The target is a DUF86 domain-containing protein from a Betaproteobacteria bacterium.

Target sequence: MNVEELKRRAITFEEELKAICDQSPEATAFAKYEPIVEVIRRAKAGQIVGPEQIPGMHYWHFETEILWKYEAMAEAFSRFSLLLSGLER

Starting nanobody, numbered sequentially: QVQLVESGGGLAKPGGSLRLSCVATGTGFKYNRMGWYRQAPGKDRELVAEITYDGKTNYADSVKGRFTISRDDAKNAVYLQMSDLKSEDTAVYYCNIRKYDLVNGILLRLEYWGQGTRVTVSS

Folding the sequences together gives this model.
């Protein structure tokens, strides 16, 4: 696990979440989604030592528009989730 | 599977106009980005114009003010209005759609390409 790169991608993802947070109720809800908040915190602290997957993402993908409405956020999440999963590169 | 059908290419004189169309089929239309690329003989494929799902646009410097991209989500379509055509606009124009899809907890960026429509600008 490349802990330093995962931290950098977590910082970028958090910045993009903050940028969209006030733009819609669904953006606010996604930015506050506890599994997302918690995994970002652990990644920034260097506490993720192996592959993980974020629970509950089926809802956000299929029941909302959040993962394609805000492209900069979607790119940041895509890069973060690829590395987090261990599938990267 | 997404399928892209392009139309509207052809022959034009300098200063003329063409309208390219691209219709997407096969899946839902919550695409994050739609766009047009072009490839002239012997050159790399380059971005011409793109439009996000919320209507924000980006243009290559060489086409700013002459080309306009638009989308019609009810028809699953993206359009390129080309005006004031120049010989350097001669190329094959490709429709492109970028979407994000969740697979096993990973958000994947997927790209789909059309077969291309030829635009020739000659005196």
């Amino acid at each position: 696990m490349n802990v330093e790169e995962l931290k950098r991608r977590a910082i970028t993802f958090e910045e993009e979440l903050k940028a969209i947070c006030d733009q819609s109720p669904e953006a606010t809800a996604f930015a506050k989604y506890e599994p997302i908040v918690e995994v970002i915190r652990r990644a920034k602290a260097g506490q993720i030592v192996g592959p993980e997957q974020i629970p509950g993402m089926h809802y956000w993908h299929f029941e909302t528009e959040i993962l394609w409405k805000y492209e900069a956020m979607a790119e940041a999440f895509s890069r973060f989730s690829l590395l987090l999963s261990g599938l990267e590169r | 599977q997404v399928q892209l059908v392009e139309s509207g290419g052809g022959l034009a004189k300098p200063g003329g106009s063409l309208r390219l169309s691209c219709v997407a089929t096969g899946t839902g239309f919550k695409y994050n980005r739609m766009g047009w690329y072009r490839q002239a003989p012997g050159k790399d494929r380059e971005l011409v114009a793109e439009i996000t799902y919320d209507g924000k646009t980006n243009y290559a410097d060489s086409v700013k003010g002459r080309f306009t991209i638009s989308r019609d989500d009810a028809k699953n379509a993206v359009y390129l209005q080309m005006s004031d055509l120049k010989s350097e606009d001669t190329a094959v124009y490709y429709c492109n759609i970028r979407k994000y899809d969740l697979v096993n907890g990973i958000l994947l960026r997927l790209e789909y390409w059309g077969q291309g429509t030829r635009v020739t600008v000659s005196s």

All structures and effects on binding here were inferred from computed models, not measured.

The first round made L108→F in the binder's CDR3, where leucine only grazed the target's S78 and L82. Under this substitution, predicted affinity went up. The phenylalanine rested against the target's L87, and the binder's Y100 gained contacts with H61 and E71. The larger ring probably reached hydrophobic surface that leucine could not. F108 was kept.

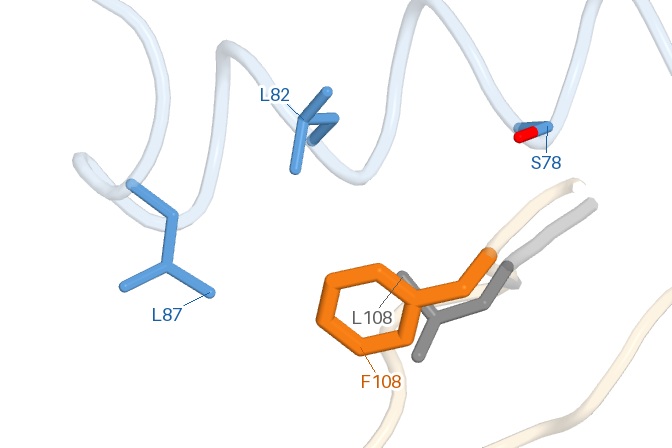
L108→F near the target's S78, L82 and L87, with the old side chain gray, the new one orange and target residues blue. In every panel, a dashed line is a polar contact in that particular model; the discussion ignores those that don't recur across predictions.

Next came N32→A in CDR1. The asparagine had hydrogen-bonded to the backbone of the target's L67 and leaned on W68. For this binder, the change was predicted to hinder binding, and it was dropped. Alanine made no lasting contact, and the binder's K30 left W68 as Y31 moved in. A methyl group presumably lacked both the reach and the polarity of the amide.

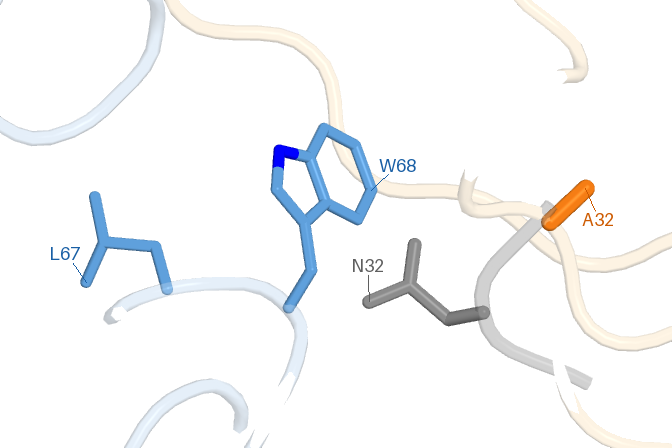
N32→A beside the target's L67 and W68.

The third round paired K30→R in CDR1 with L107→Y in CDR3. K30 had met the target's W68 and formed a salt bridge with E65; L107 had nestled among L67, A74, F77 and S78, its backbone hydrogen-bonded to S78 and S81. As far as predicted binding went, the pair was severely detrimental and was discarded. No reliable complex emerged. Tyrosine may have been too bulky for the leucine's niche, though neither change was isolated here.

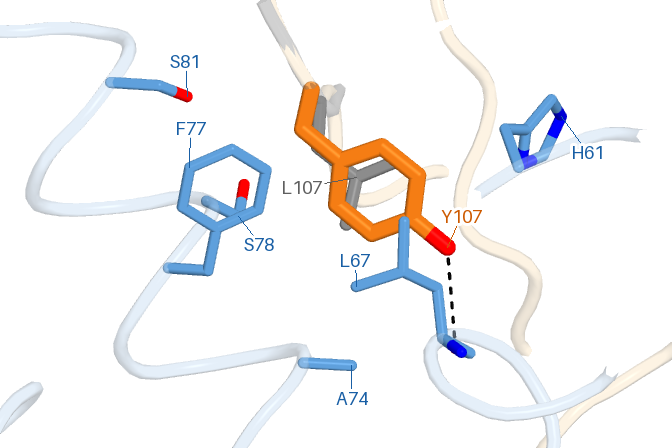
L107→Y among the target's L67, A74, F77, S78 and S81.

Round four combined K99→T and I106→V in CDR3. K99 had no settled contact, while I106 lay against the target's L82, S85 and L87. What the pair did was boost predicted binding, and both were carried forward. T99 brushed W68, and V106 kept L82 and L87 while trading S85 for S81. The shorter side chains may have let the loop seat better, but the credit could not be divided.

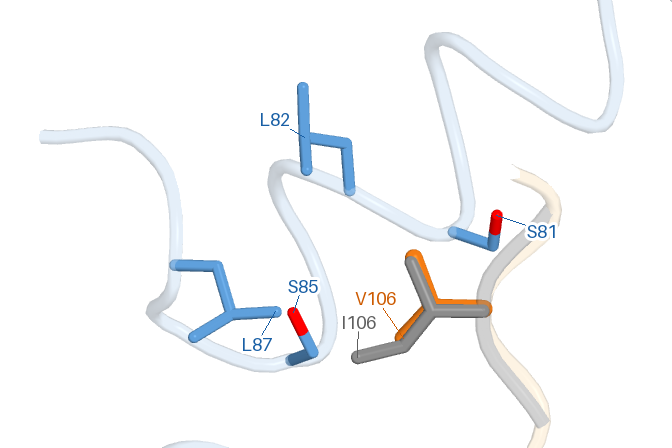
I106→V beside the target's S81, L82, S85 and L87.

Round five tried L107→F with F108→E. L107 occupied its niche, now also touching the target's H61, and F108 covered L82 and L87. Predicted affinity fell far below that of the best design so far, which stood. The binder could not be placed with confidence. Crowding at 107 and a charge against the target's leucines were both plausible causes.

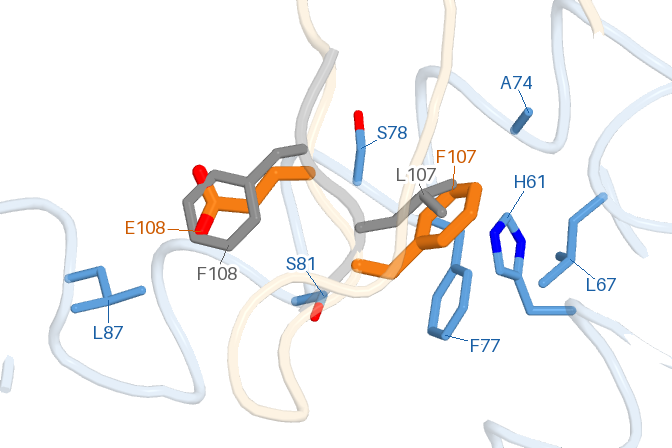
L107→F and F108→E, with target residues including L67, F77, S81 and L87.

Round six made Y31→I in CDR1 and Y100→F in CDR3. Y31 had skimmed the target's W68; Y100 had touched A74 and hydrogen-bonded to E75 and, through its backbone, H61. This mutant showed enhanced binding in the model and became the best design so far. I31 still only skimmed W68, but F100 spread across W68, E71, A74, E75 and S78, and the binder's D101 and L102 hydrogen-bonded to H61. Losing the hydroxyl may have freed the ring to settle against the helical surface, although I31 could also have contributed.

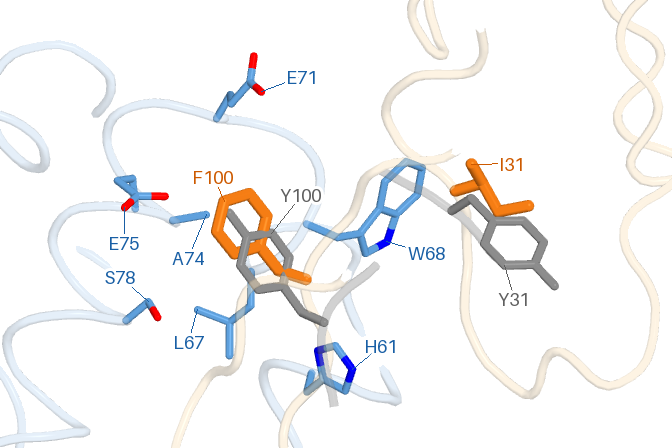
Y100→F and Y31→I near the target's H61, W68, E71, A74 and E75.

Round seven joined K30→R to E111→D in CDR3. K30 had been resting on the target's W68, and E111 had no regular partner. Under these substitutions, predicted affinity went down, and neither was kept. R30 held W68 and hydrogen-bonded to the backbone of F62, D111 stayed unengaged, and the binder's F100 lost S78. The contacts offered no clear explanation.

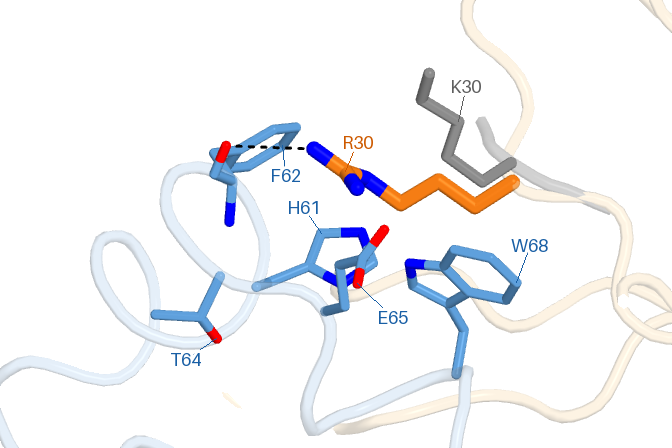
K30→R near the target's F62, E65 and W68.

Round eight put K30→R together with N32→A. K30 lay on the target's W68, and N32 was hydrogen-bonded to the backbone of W68 and K69. For this binder, the combination was expected to hinder binding and was set aside. R30 reached the backbone of T64, but A32 retained only a glancing contact with W68, and CDR3 lost its hydrogen bonds to H61. The arginine's new bond apparently did not compensate.

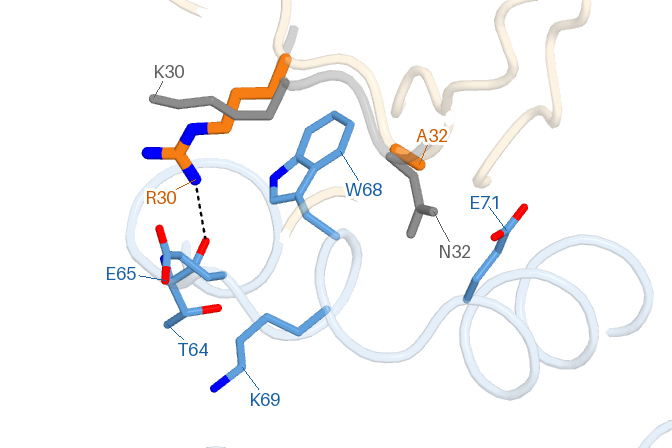
K30→R and N32→A beside the target's T64, E65, W68 and K69.

Round nine made N32→A alone, removing the same bonds to the target's W68 and K69 backbone. As far as modelled binding went, it was detrimental, and asparagine stayed. A32 hardly met W68, and CDR3 again let go of H61, although the binder's K30 and Y53 gained E65. Alanine could therefore account for the previous round's decline by itself, perhaps because N32 helped position both loops.

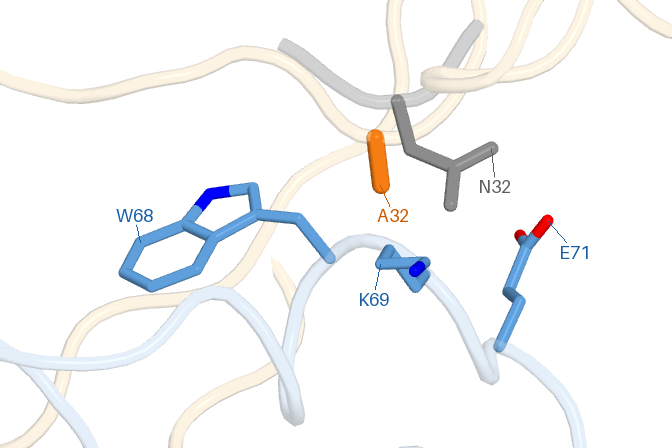
N32→A near the target's W68, K69 and E71.

Round ten introduced G28→I in CDR1 and D54→V in CDR2, where neither original residue had a persistent target contact. What they did was strengthen predicted binding, and both were retained. V54 lay against the target's K69. I28 stayed clear of the target, but the binder's neighboring F29 now met F62 and W68, and K30 paired with E65, while the hydrogen bonds to H61 disappeared. Replacing a flexible glycine may have organized CDR1, and valine may have suited the aliphatic stem of K69; the two effects were not separated.

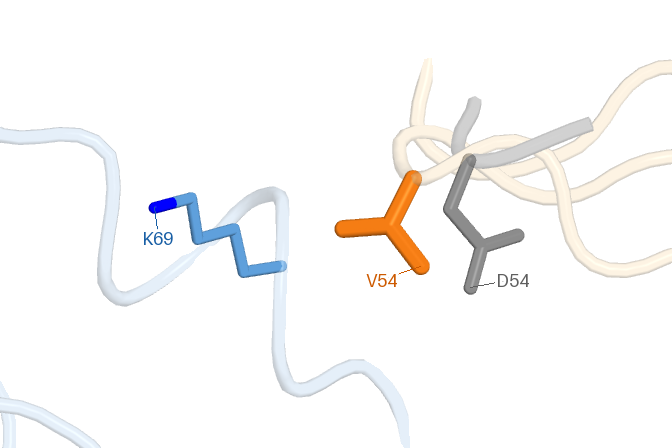
D54→V next to the target's K69.

Round eleven tested K30→R alone, replacing a lysine that touched the target's W68 and formed a salt bridge with E65. Predicted affinity stayed about level with the best design so far, so lysine remained. Arginine kept W68 and exchanged the salt bridge for a hydrogen bond to the T64 backbone, suggesting that either long, basic side chain could serve. The binder's N32 lost its bonds to the target backbone without evident cost, so those bonds were probably not its whole value.

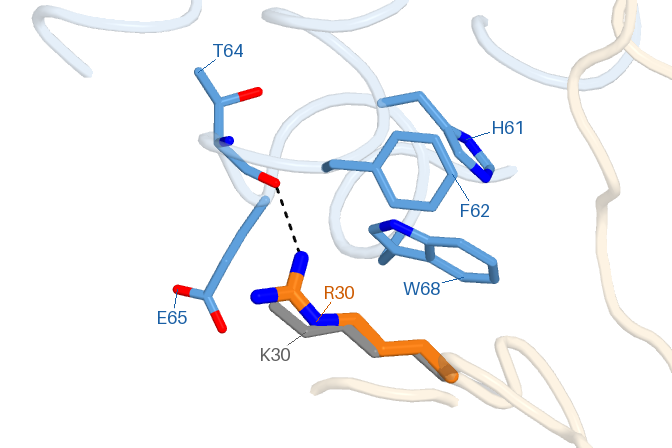
K30→R beside the target's T64, E65 and W68.

Round twelve returned to K30→R with N32→A. K30 held the target's E65 and W68, while N32 touched W68 and E71 and bonded to the backbone of L67 and W68. This mutant showed greatly diminished binding in the prediction and was rejected. No dependable binding mode was found. Since arginine alone had been tolerated, suspicion fell on the alanine, possibly aggravated by the pairing.

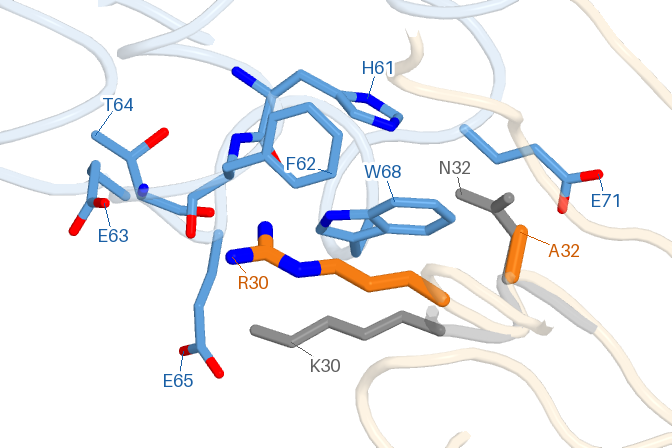
N32→A and K30→R, overlaid on the earlier design's pose, near the target's E65, W68 and E71.

Round thirteen made G105→A and F108→S in CDR3. G105 had lightly touched the target's I54, M57, F77 and S81, and F108 had covered L82 and L87. Under these changes, predicted affinity dropped steeply, and both were abandoned. The model gave no trustworthy placement. Serine would have removed the hydrophobic cover, and even a methyl at 105 might have crowded the target or strained the loop.

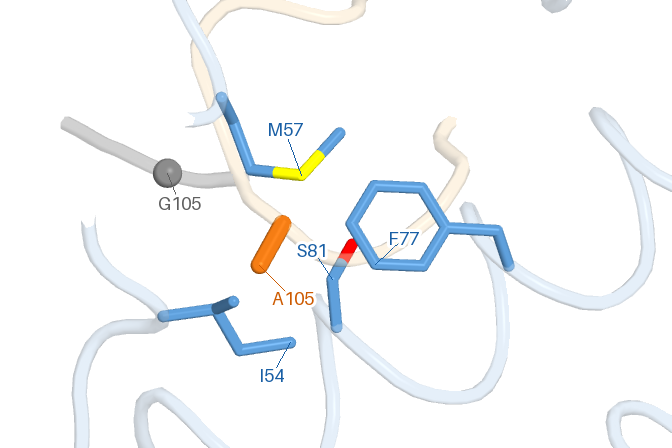
G105→A, overlaid on the earlier design's pose, among the target's I54, M57, F77 and S81.

Round fourteen combined T99→I with V106→T. T99 had only brushed the target's W68, whereas V106 sat against S81, L82 and L87. For this binder, the pair was predicted to hinder binding badly and was not adopted. The geometry of the complex was left uncertain. Threonine resembles valine in shape, so its hydroxyl beside the leucines was a possible culprit, as was the extra bulk at 99.

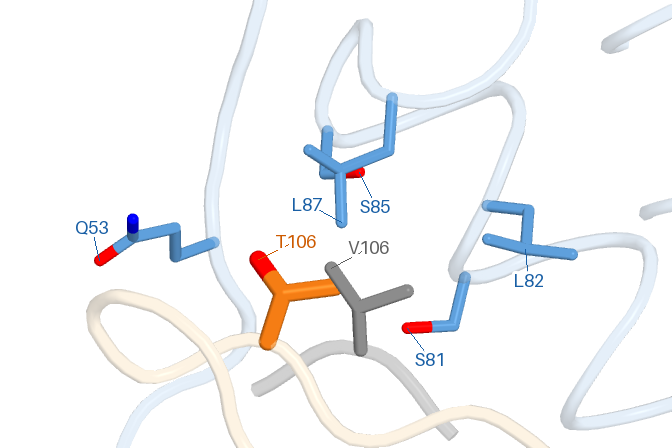
V106→T near the target's S81, L82 and L87.

Round fifteen paired F29→M in CDR1 with F108→A. F29 had contacted the target's F62 and W68, and F108 its L82 and L87. As far as predicted binding went, this was strongly detrimental, and both phenylalanines stayed. M29 kept only F62, A108 merely grazed S78, and the binder's N32 and R33 loosened against E71. Removing aromatic surface from both loops probably caused the loss, in unknown shares.

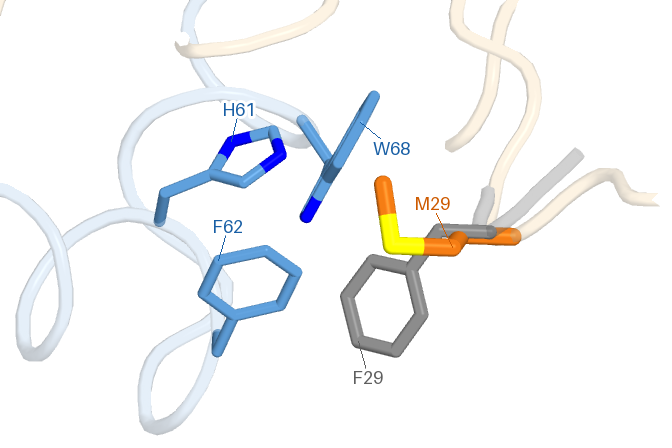
F29→M beside the target's H61, F62 and W68.

Round sixteen made R33→Y in CDR1 and T99→L. R33 had lain against the target's E71 and formed a salt bridge with it; T99 had just reached W68. What the pair did was sharply reduce predicted binding, so it was discarded. Y33 turned to W68, L99 found no stable partner, and the binder's F29 and K30 lost their holds on F62, W68 and E65. Losing the charge opposite E71 may have let the binder shift, though leucine could have shared the blame.

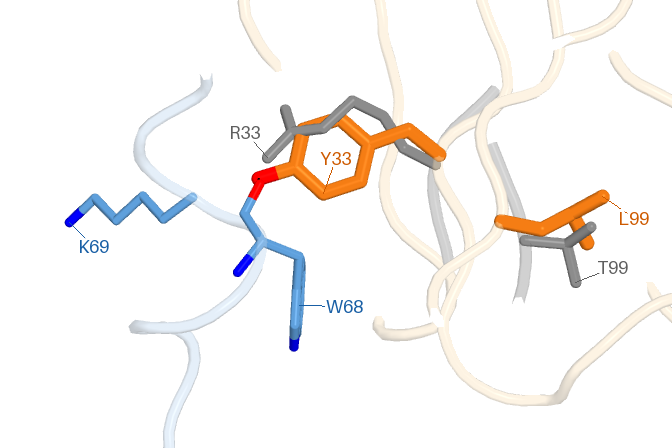
R33→Y and T99→L near the target's W68 and K69, with the earlier binder overlaid on the new pose.

The best design overall came from round ten and carried G28→I, Y31→I, D54→V, K99→T, Y100→F, I106→V and L108→F. It was predicted to bind far better than the starting nanobody, with a confidently modelled interface.

Final sequence: QVQLVESGGGLAKPGGSLRLSCVATGTIFKINRMGWYRQAPGKDRELVAEITYVGKTNYADSVKGRFTISRDDAKNAVYLQMSDLKSEDTAVYYCNIRTFDLVNGVLFRLEYWGQGTRVTVSS

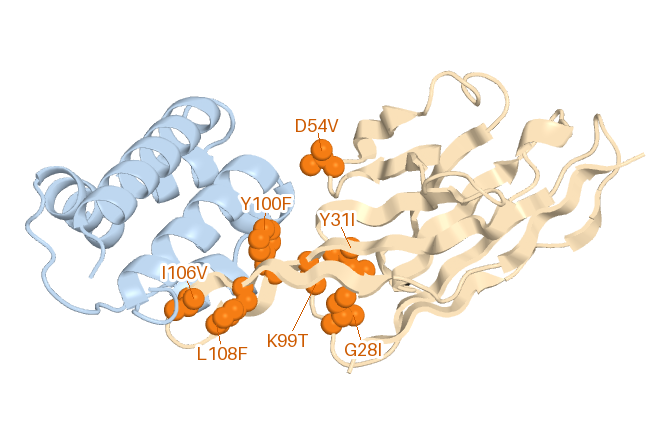
The final complex, with the target pale blue, the binder pale orange and side chains differing from the start as orange spheres.

Against this target, the predictions favor a hydrophobic CDR3: phenylalanine at 100 over the target's W68, A74 and E75, leucine at 102 against M57 and H61, leucine at 107 in the niche by L67 and F77, and valine at 106 with phenylalanine at 108 over L82 and L87. Around the target's W68 and K69, they favor the binder's F29, N32, Y53 and V54. Basic side chains complete the interface, with the binder's K30 facing E65, R33 facing E71 and R109 facing E75; arginine was also tolerated at 30.

The clearest thing to avoid is alanine at 32. The predictions also disfavor aromatics at 107, small or charged residues at 108, threonine at 106, larger hydrophobic residues at 99, and replacing F29, R33 or G105, though each of those warnings rests on paired substitutions.